Substitutions in a minibinder directed at a TetR family regulator

A tryptophan set in a loop is the most distinctive residue of this site on a TetR family transcriptional regulator from Reinekea. The neighbouring helices supply aliphatic side chains, a glutamine and a group of aspartates. All structures and outcomes described here are computed predictions of binding, not measurements.

Target sequence: MTDKRTQLINAATDLFAREGFWNTSTARIAKHAGVATGTLFNYFASKEALIDAVYVEIKTRVADATLPGLPDLNDTVACFNHFWCTYIRWGVDNPIEHDLLQQMKLANMASQEAETQLHQQFAVMGQLLEHFSRLDNTVAVPLPYMIKLIFAQLEVAIDSAIDANLTGAALQQHIDTGFAIALRSLTIN

Starting binder sequence: VRLSAAALERLDFKVRATSIYSRIRAAEASDDDDDDNADELRRLQRQADDLFRAYRRRRRRRR

This is the structural model for those sequences.
Amino acid sequence: MTDKRTQLINAATDLFAREGFWNTSTARIAKHAGVATGTLFNYFASKEALIDAVYVEIKTRVADATLPGLPDLNDTVACFNHFWCTYIRWGVDNPIEHDLLQQMKLANMASQEAETQLHQQFAVMGQLLEHFSRLDNTVAVPLPYMIKLIFAQLEVAIDSAIDANLTGAALQQHIDTGFAIALRSLTIN
Amino acid sequence: VRLSAAALERLDFKVRATSIYSRIRAAEASDDDDDDNADELRRLQRQADDLFRAYRRRRRRRR
Repeated sequence: MTDKRTQLINAATDLFAREGFWNTSTARIAKHAGVATGTLFNYFASKEALIDAVYVEIKTRVADATLPGLPDLNDTVACFNHFWCTYIRWGVDNPIEHDLLQQMKLANMASQEAETQLHQQFAVMGQLLEHFSRLDNTVAVPLPYMIKLIFAQLEVAIDSAIDANLTGAALQQHIDTGFAIALRSLTIN
Repeated sequence: VRLSAAALERLDFKVRATSIYSRIRAAEASDDDDDDNADELRRLQRQADDLFRAYRRRRRRRR
């Protein structure tokens, strides 16, 4: 049973993906969710607050897909492989959310408050990446640069898999090849 | 090596969208609250939505 807040976020996600952000009214979102417009404003003070909630919800779904099943935290490469594989599979399985998330990042739509909230949700991954960045054979770049490089490669991998409609063994080979490339791009030969 | 039609459409979307979003951010950051700035912002917002909607529609057809 889905609560009204989640129903509103799901309706907003669907309508934003189909019609865009700026021309989708809160009244239409409420109607699509089967909720009165006044009820929407009980949950979200503004359209901007609802956009933040959509962003946070999508990123929370990514966390739910990627954080469970992490291997031994001392095995940094295995943890990176787990994150790599689970993130790409999430993106391929959720192309609407993936596309919307990428547009939100490109348009810089999320508030600083939303970004701060997400930083806490991904704290374990932040710690793992920081540890990885300090390994002897890791490229000497600032951690923010390394994070951007990893996510750029993840986006390419997801988009390429969606564009080619990869499934099954072909998808797994694509994921594995991409990980080998990503790992090599972060290490010194 | 040739880029696929899907890859070209994604690149085209990102190039066009980056330009429009940058202009939206500039209009939003402006201290001017006059009608000309508001009209420009609405026009850019409409262009952004139209561009994304067209891109999403094409990606849905491939699936």

The binder has 63 residues and two helices. Initially its Tyr21, Ile24, Gln45, Ala48 and Asp49 gather around target Trp22, while its Arg10, Arg56 and Arg59 face the aspartates. Each trial alters the working design, the best binder so far, and is compared with it.

1. The first substitution is asparagine 37 to alanine, at a position in the second helix with no lasting target contact. Predicted binding is unchanged, and the starting design stays. The alanine does not engage the target either.

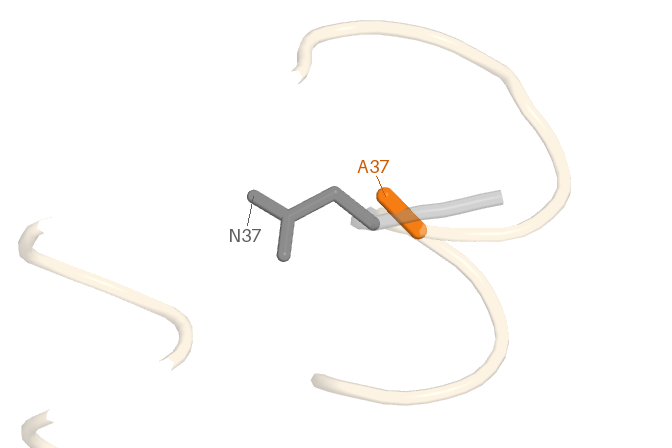
Asparagine 37 to alanine, with the old side chain gray and the new one orange; target residues, blue in other close-ups, are too distant to be drawn. The close-ups each come from a single predicted structure, whose polar contacts are dashed; only those that persist from model to model count as bonds in the text.

2. Arginine 63 to leucine alters the binder's last residue, which rests against target Pro95 and hydrogen bonds to the backbone of target Val92. The substitution is predicted to be neutral and is not kept. Leucine retains only the proline contact, suggesting that the hydrogen bond adds little.

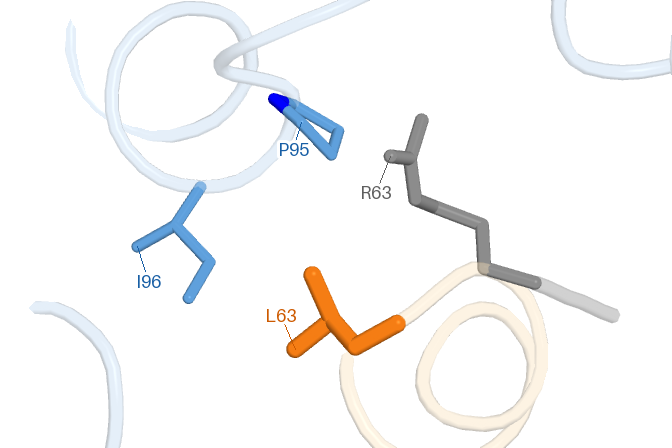
Arginine 63 to leucine near target Pro95 and Ile96, with the old binder laid onto the new pose.

3. Arginine 46 to phenylalanine replaces a second-helix residue that grazes target Asn23. The variant ranks about level, so arginine stays. The ring is just as peripheral, and binder Arg59 stops leaning on target Asp99 at no evident cost.

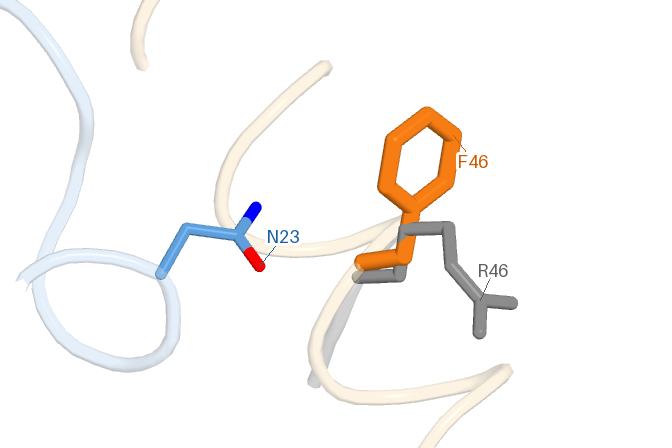
Arginine 46 to phenylalanine beside target Asn23.

4. Arginine 56 to methionine changes a second-helix residue that lies against target Ile96 and Asp99, forming a salt bridge with the latter. This is predicted to boost binding and enters the working design. Methionine touches Asp99 without the charge pairing, while binder Arg59 loses its close fit there. A flexible, nonpolar side chain may suit this partly hydrophobic patch better than another arginine.

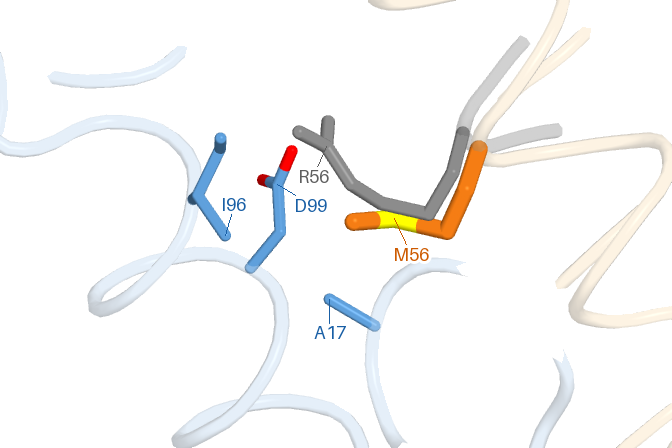
Arginine 56 to methionine among target Ala17, Ile96 and Asp99.

5. In the first helix, lysine 14 to phenylalanine replaces a salt-bridge partner of target Glu155. Predicted binding is sharply reduced, and lysine is retained. The variant cannot be placed reliably on the target, so its contacts are unknown; a bulky, uncharged ring is plausibly a poor match for this acidic surface.

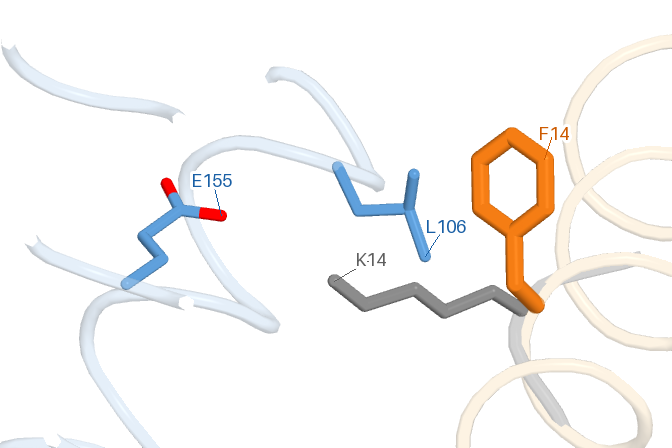
Lysine 14 to phenylalanine near target Leu106 and Glu155, with the variant laid onto the earlier design's pose.

6. This trial pairs alanine 38 to arginine with arginine 53 to alanine, both in the second helix. Ala38 has no stable target contact, whereas Arg53 lies along target Arg18 and Glu19. The ranking hardly moves, and neither is adopted. Arg38 finds no partner and Ala53 still meets Glu19, so the Arg18 contact may be dispensable.

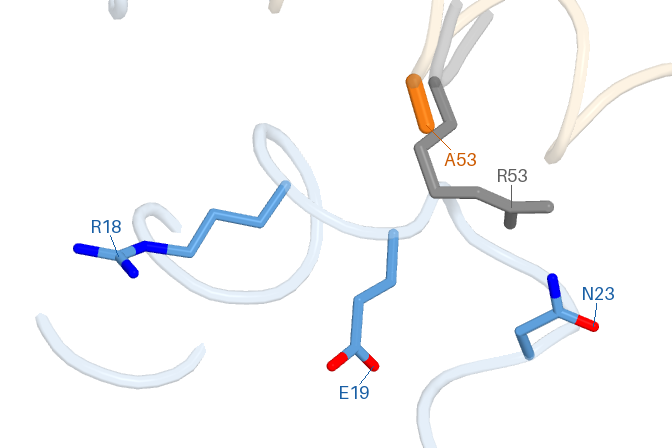
Arginine 53 to alanine with target Arg18, Glu19 and Asn23.

7. Glutamine 45 to arginine accompanies tyrosine 55 to phenylalanine in the second helix. Gln45 sits against target Trp22, and Tyr55 has no persistent target contact. Together they are expected to help, and both are carried forward. Arg45 stays on the tryptophan and Phe55 reaches target Asp99. Binder Arg10 gains a salt bridge to Asp99, binder Lys14 switches from target Glu155 to Asp159, and binder Phe52 leaves target Gly20. A cation beside the indole ring or the rearranged charge pairs could be responsible, but neither substitution is tested alone.

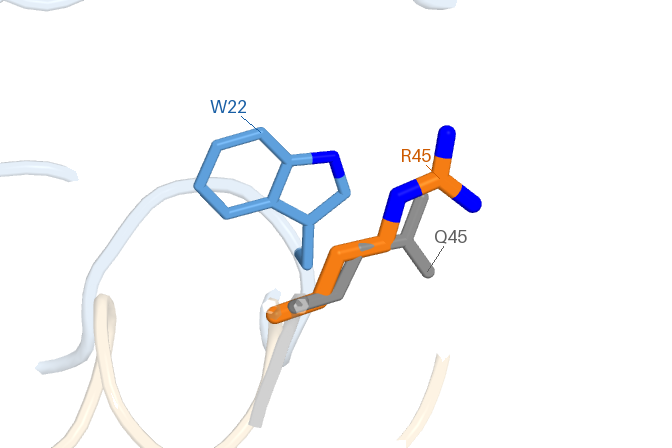
Glutamine 45 to arginine beside target Trp22.

8. Phenylalanine 13 to asparagine exchanges a first-helix ring that only brushes target Gln103. The variant ranks higher and becomes the working design. Asn13 hydrogen bonds to Gln103; binder Arg10 and Asp49 settle against target Asp163 and Phe21 respectively, while binder Ala48 leaves target Trp22. The benefit may come from the amide pairing or simply from removing a bulky, little-used ring.

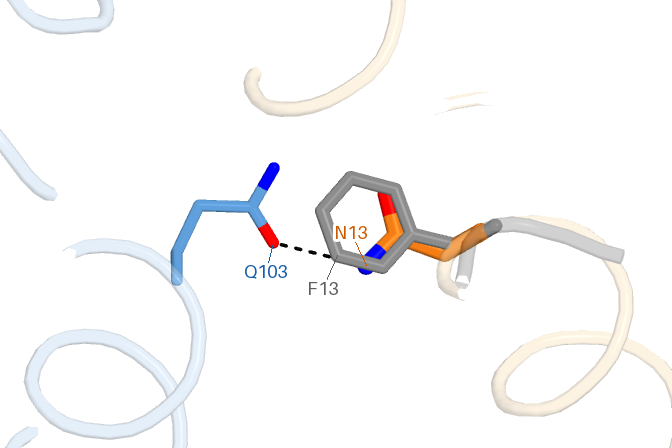
Phenylalanine 13 to asparagine beside target Gln103.

9. Near the end of the second helix, arginine 57 to glutamate is combined with arginine 60 to tyrosine. Arg57 lacks a regular target partner, and Arg60 lies against target Arg18. Predicted binding is improved, and both are kept. Glu57 remains unengaged, but Tyr60 covers target Pro95, Ile96 and Asp99 and hydrogen bonds to that aspartate. Binder Met56 loses a contact with target Ala17, and binder Arg59 its salt bridge to Asp99. A ring bearing a hydroxyl seems suited to this mixed surface, although reduced positive charge on an arginine-rich helix could also contribute.

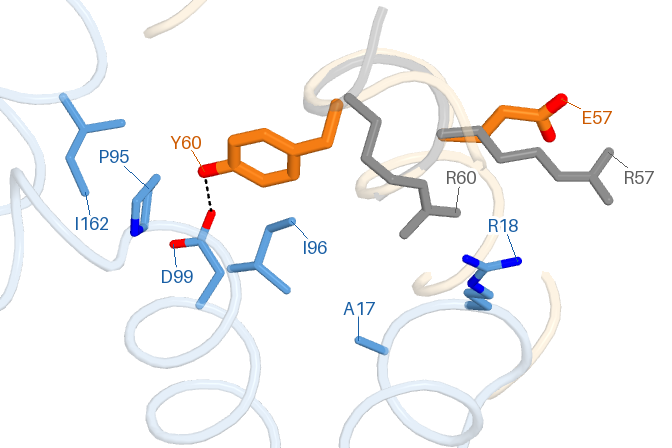
Arginine 60 to tyrosine and arginine 57 to glutamate, with target Ala17, Arg18, Pro95, Ile96, Asp99 and Ile162.

10. Arginine 25 to histidine comes with arginine 61 to alanine. Arg25, in the first helix, skims target Leu106, Ala107 and Asn108; Arg61, in the tail, holds no target contact. The pair is predicted to be neutral and is set aside. His25 hydrogen bonds to the Ala107 backbone while binder Phe55 leaves target Asp99, changes that may offset each other.

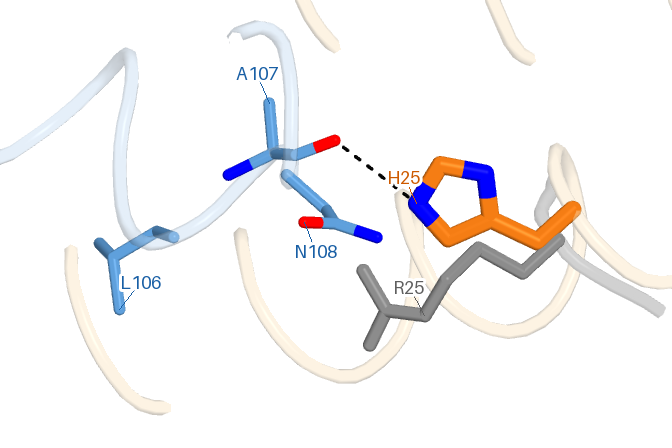
Arginine 25 to histidine near target Leu106, Ala107 and Asn108.

11. Phenylalanine 52 to threonine and tyrosine 60 to methionine replace second-helix aromatics. Phe52 nestles among target Ala17, Leu100 and Gln103, and Tyr60 spans target Pro95, Ile96 and Asp99. The combination is predicted to diminish binding, so both rings stay. Thr52 shifts to target Glu19 and Gly20 and hydrogen bonds to Gln103, while Met60 merely grazes target Arg18. Binder Asn13 and Tyr21 also lose interactions with Gln103. Poorer coverage of the hydrophobic surface is a likely cause, though the positions cannot be separated.

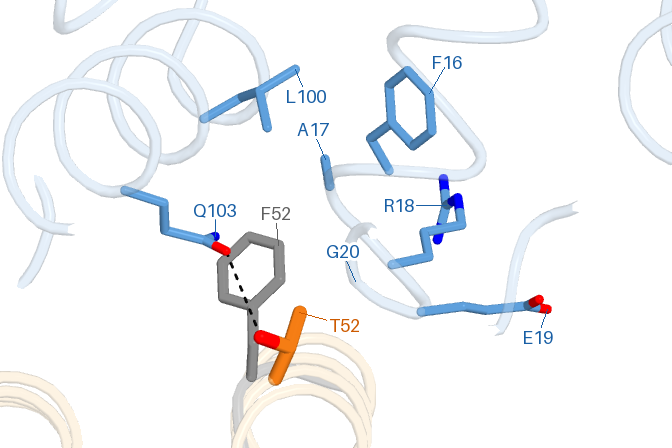
Phenylalanine 52 to threonine among target residues including Ala17, Glu19, Gly20, Leu100 and Gln103.

12. Serine 4 to histidine alters a loop residue in marginal contact with target Asp163. It is expected neither to help nor to hurt, and serine remains. Histidine makes no lasting contact, consistent with a position at the fringe of the site.

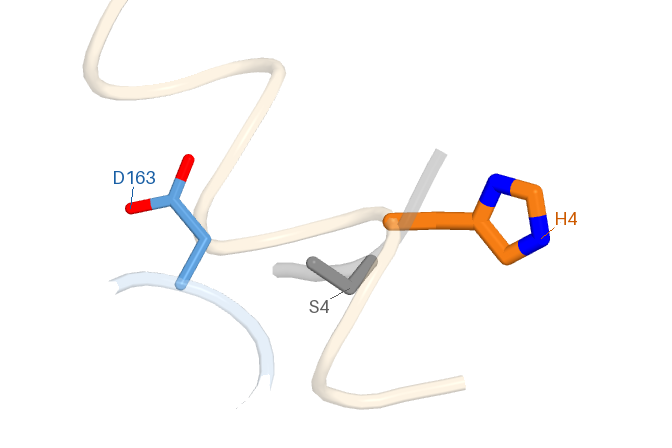
Serine 4 to histidine near target Asp163.

13. Arginine 10 to leucine changes a first-helix residue that forms salt bridges with target Asp99, Asp159 and Asp163. The variant ranks lower and is discarded. Leucine scarcely reaches Asp159. Binder Lys14 and Arg59 pick up salt bridges, but these apparently cannot replace a positive charge placed among the aspartates from position 10.

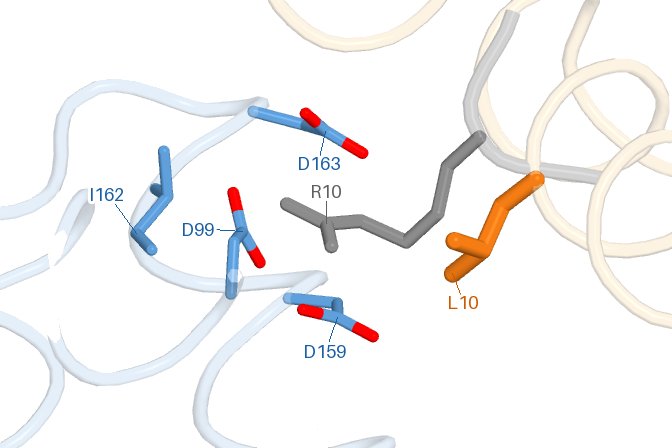
Arginine 10 to leucine with target Asp99, Asp159, Ile162 and Asp163.

14. Arginine 45 to threonine is joined by aspartate 50 to tyrosine in the second helix. Arg45 rests on target Trp22, and Asp50 lightly touches target Asn23. The pair is predicted to be strongly deleterious and is dropped. Thr45 still meets the tryptophan, and Tyr50 has no steady partner. Despite some gains elsewhere, binder Ala6, Asn13 and Asp49 lose interactions with target Asp163, Gln103 and Phe21 respectively. Such scattered changes suggest a shifted binder, but do not show which substitution is responsible.

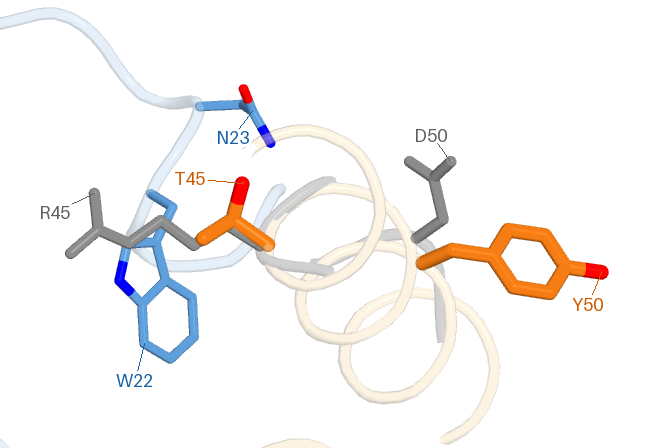
Arginine 45 to threonine and aspartate 50 to tyrosine beside target Trp22 and Asn23.

15. Tyrosine 21 to phenylalanine removes the hydroxyl from a first-helix residue that contacts target Trp22, Gln103, Leu106 and Ala107 and hydrogen bonds to Gln103. Predicted binding holds steady, and the working design keeps tyrosine. The new ring has the same neighbours, but neither it nor binder Asn13 hydrogen bonds to Gln103, so those bonds appear dispensable.

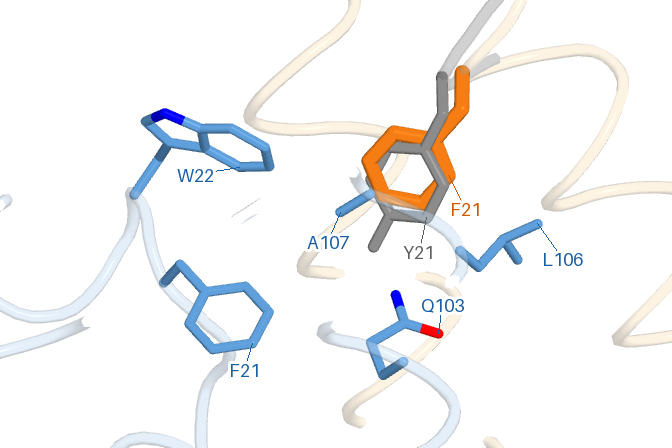
Binder tyrosine 21 to phenylalanine among target Phe21, Trp22, Gln103, Leu106 and Ala107.

16. Tyrosine 21 to leucine puts an aliphatic side chain in place of that same ring. The variant ranks alongside the working design and is not adopted. Leucine keeps target Trp22, Leu106 and Ala107 but releases Gln103. Binder Phe52 moves from target Ala17 and Leu100 to target Phe21, and its backbone bonds to Gln103. Hydrophobic contact, more than aromaticity, seems to be what binder position 21 supplies.

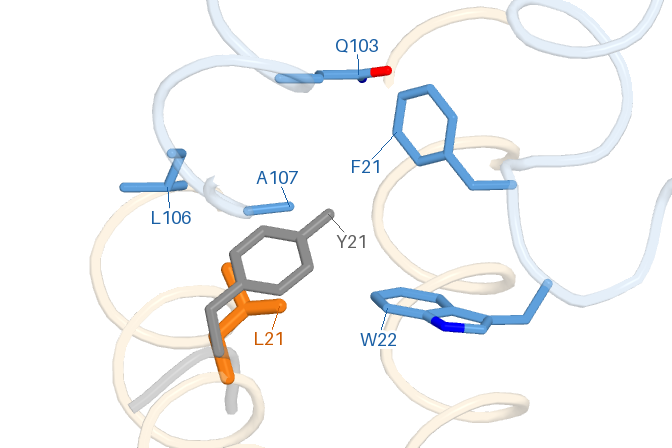
Binder tyrosine 21 to leucine among target Phe21, Trp22, Gln103, Leu106 and Ala107.

17. Leucine 51 to alanine shortens a second-helix residue with no sustained target contact. This is expected to hurt considerably, and leucine stays. Alanine is likewise off the interface, so direct contacts do not explain the result. Binder Arg10 cedes target Asp99 to binder Arg59, and binder Asn13 loses its bond to target Gln103. Leucine may brace the binder's helices and thereby position other side chains.

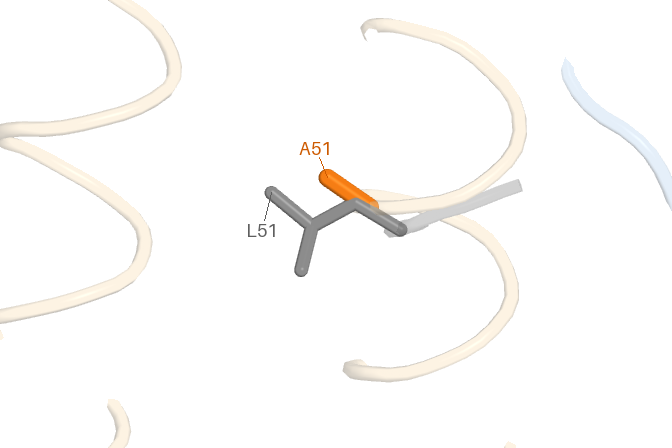
Leucine 51 to alanine, with no target residue close enough to be drawn.

The best design is the one reached in trial 9. It ranks far higher than the start and has a confidently predicted interface. It carries phenylalanine 13 to asparagine, glutamine 45 to arginine, tyrosine 55 to phenylalanine, arginine 56 to methionine, arginine 57 to glutamate and arginine 60 to tyrosine.

Final binder sequence: VRLSAAALERLDNKVRATSIYSRIRAAEASDDDDDDNADELRRLRRQADDLFRAFMERRYRRR

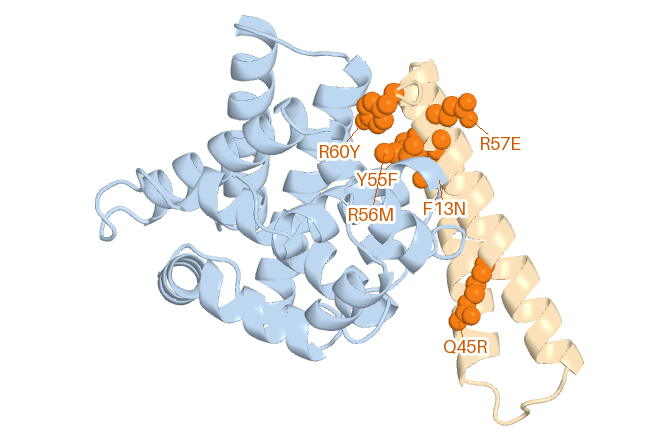
The final complex, with the target pale blue, the binder pale orange and side chains that differ from the start as orange spheres.

The predictions favor a binder that surrounds target Trp22 with a hydrophobic residue at position 21, where tyrosine, phenylalanine and leucine serve similarly, together with Ile24 and possibly arginine at 45. Binder Asp49 hydrogen bonds to the backbone of that target loop, although it is never varied. Facing the target's acidic residues, they favor positive charge at binder positions 10 and 14, and beside target Gln103, asparagine over phenylalanine at 13.

Across target Ala17, Pro95, Ile96, Asp99 and Leu100, the preference is for large, uncharged side chains: binder Phe52, Phe55, Met56 and Tyr60, of which only the methionine is tested alone. The predictions disfavor hydrophobic replacements at 10 or 14, removing the rings at 52 and 60 together, combining threonine at 45 with tyrosine at 50, and trimming Leu51, even though it makes no steady contact with the target.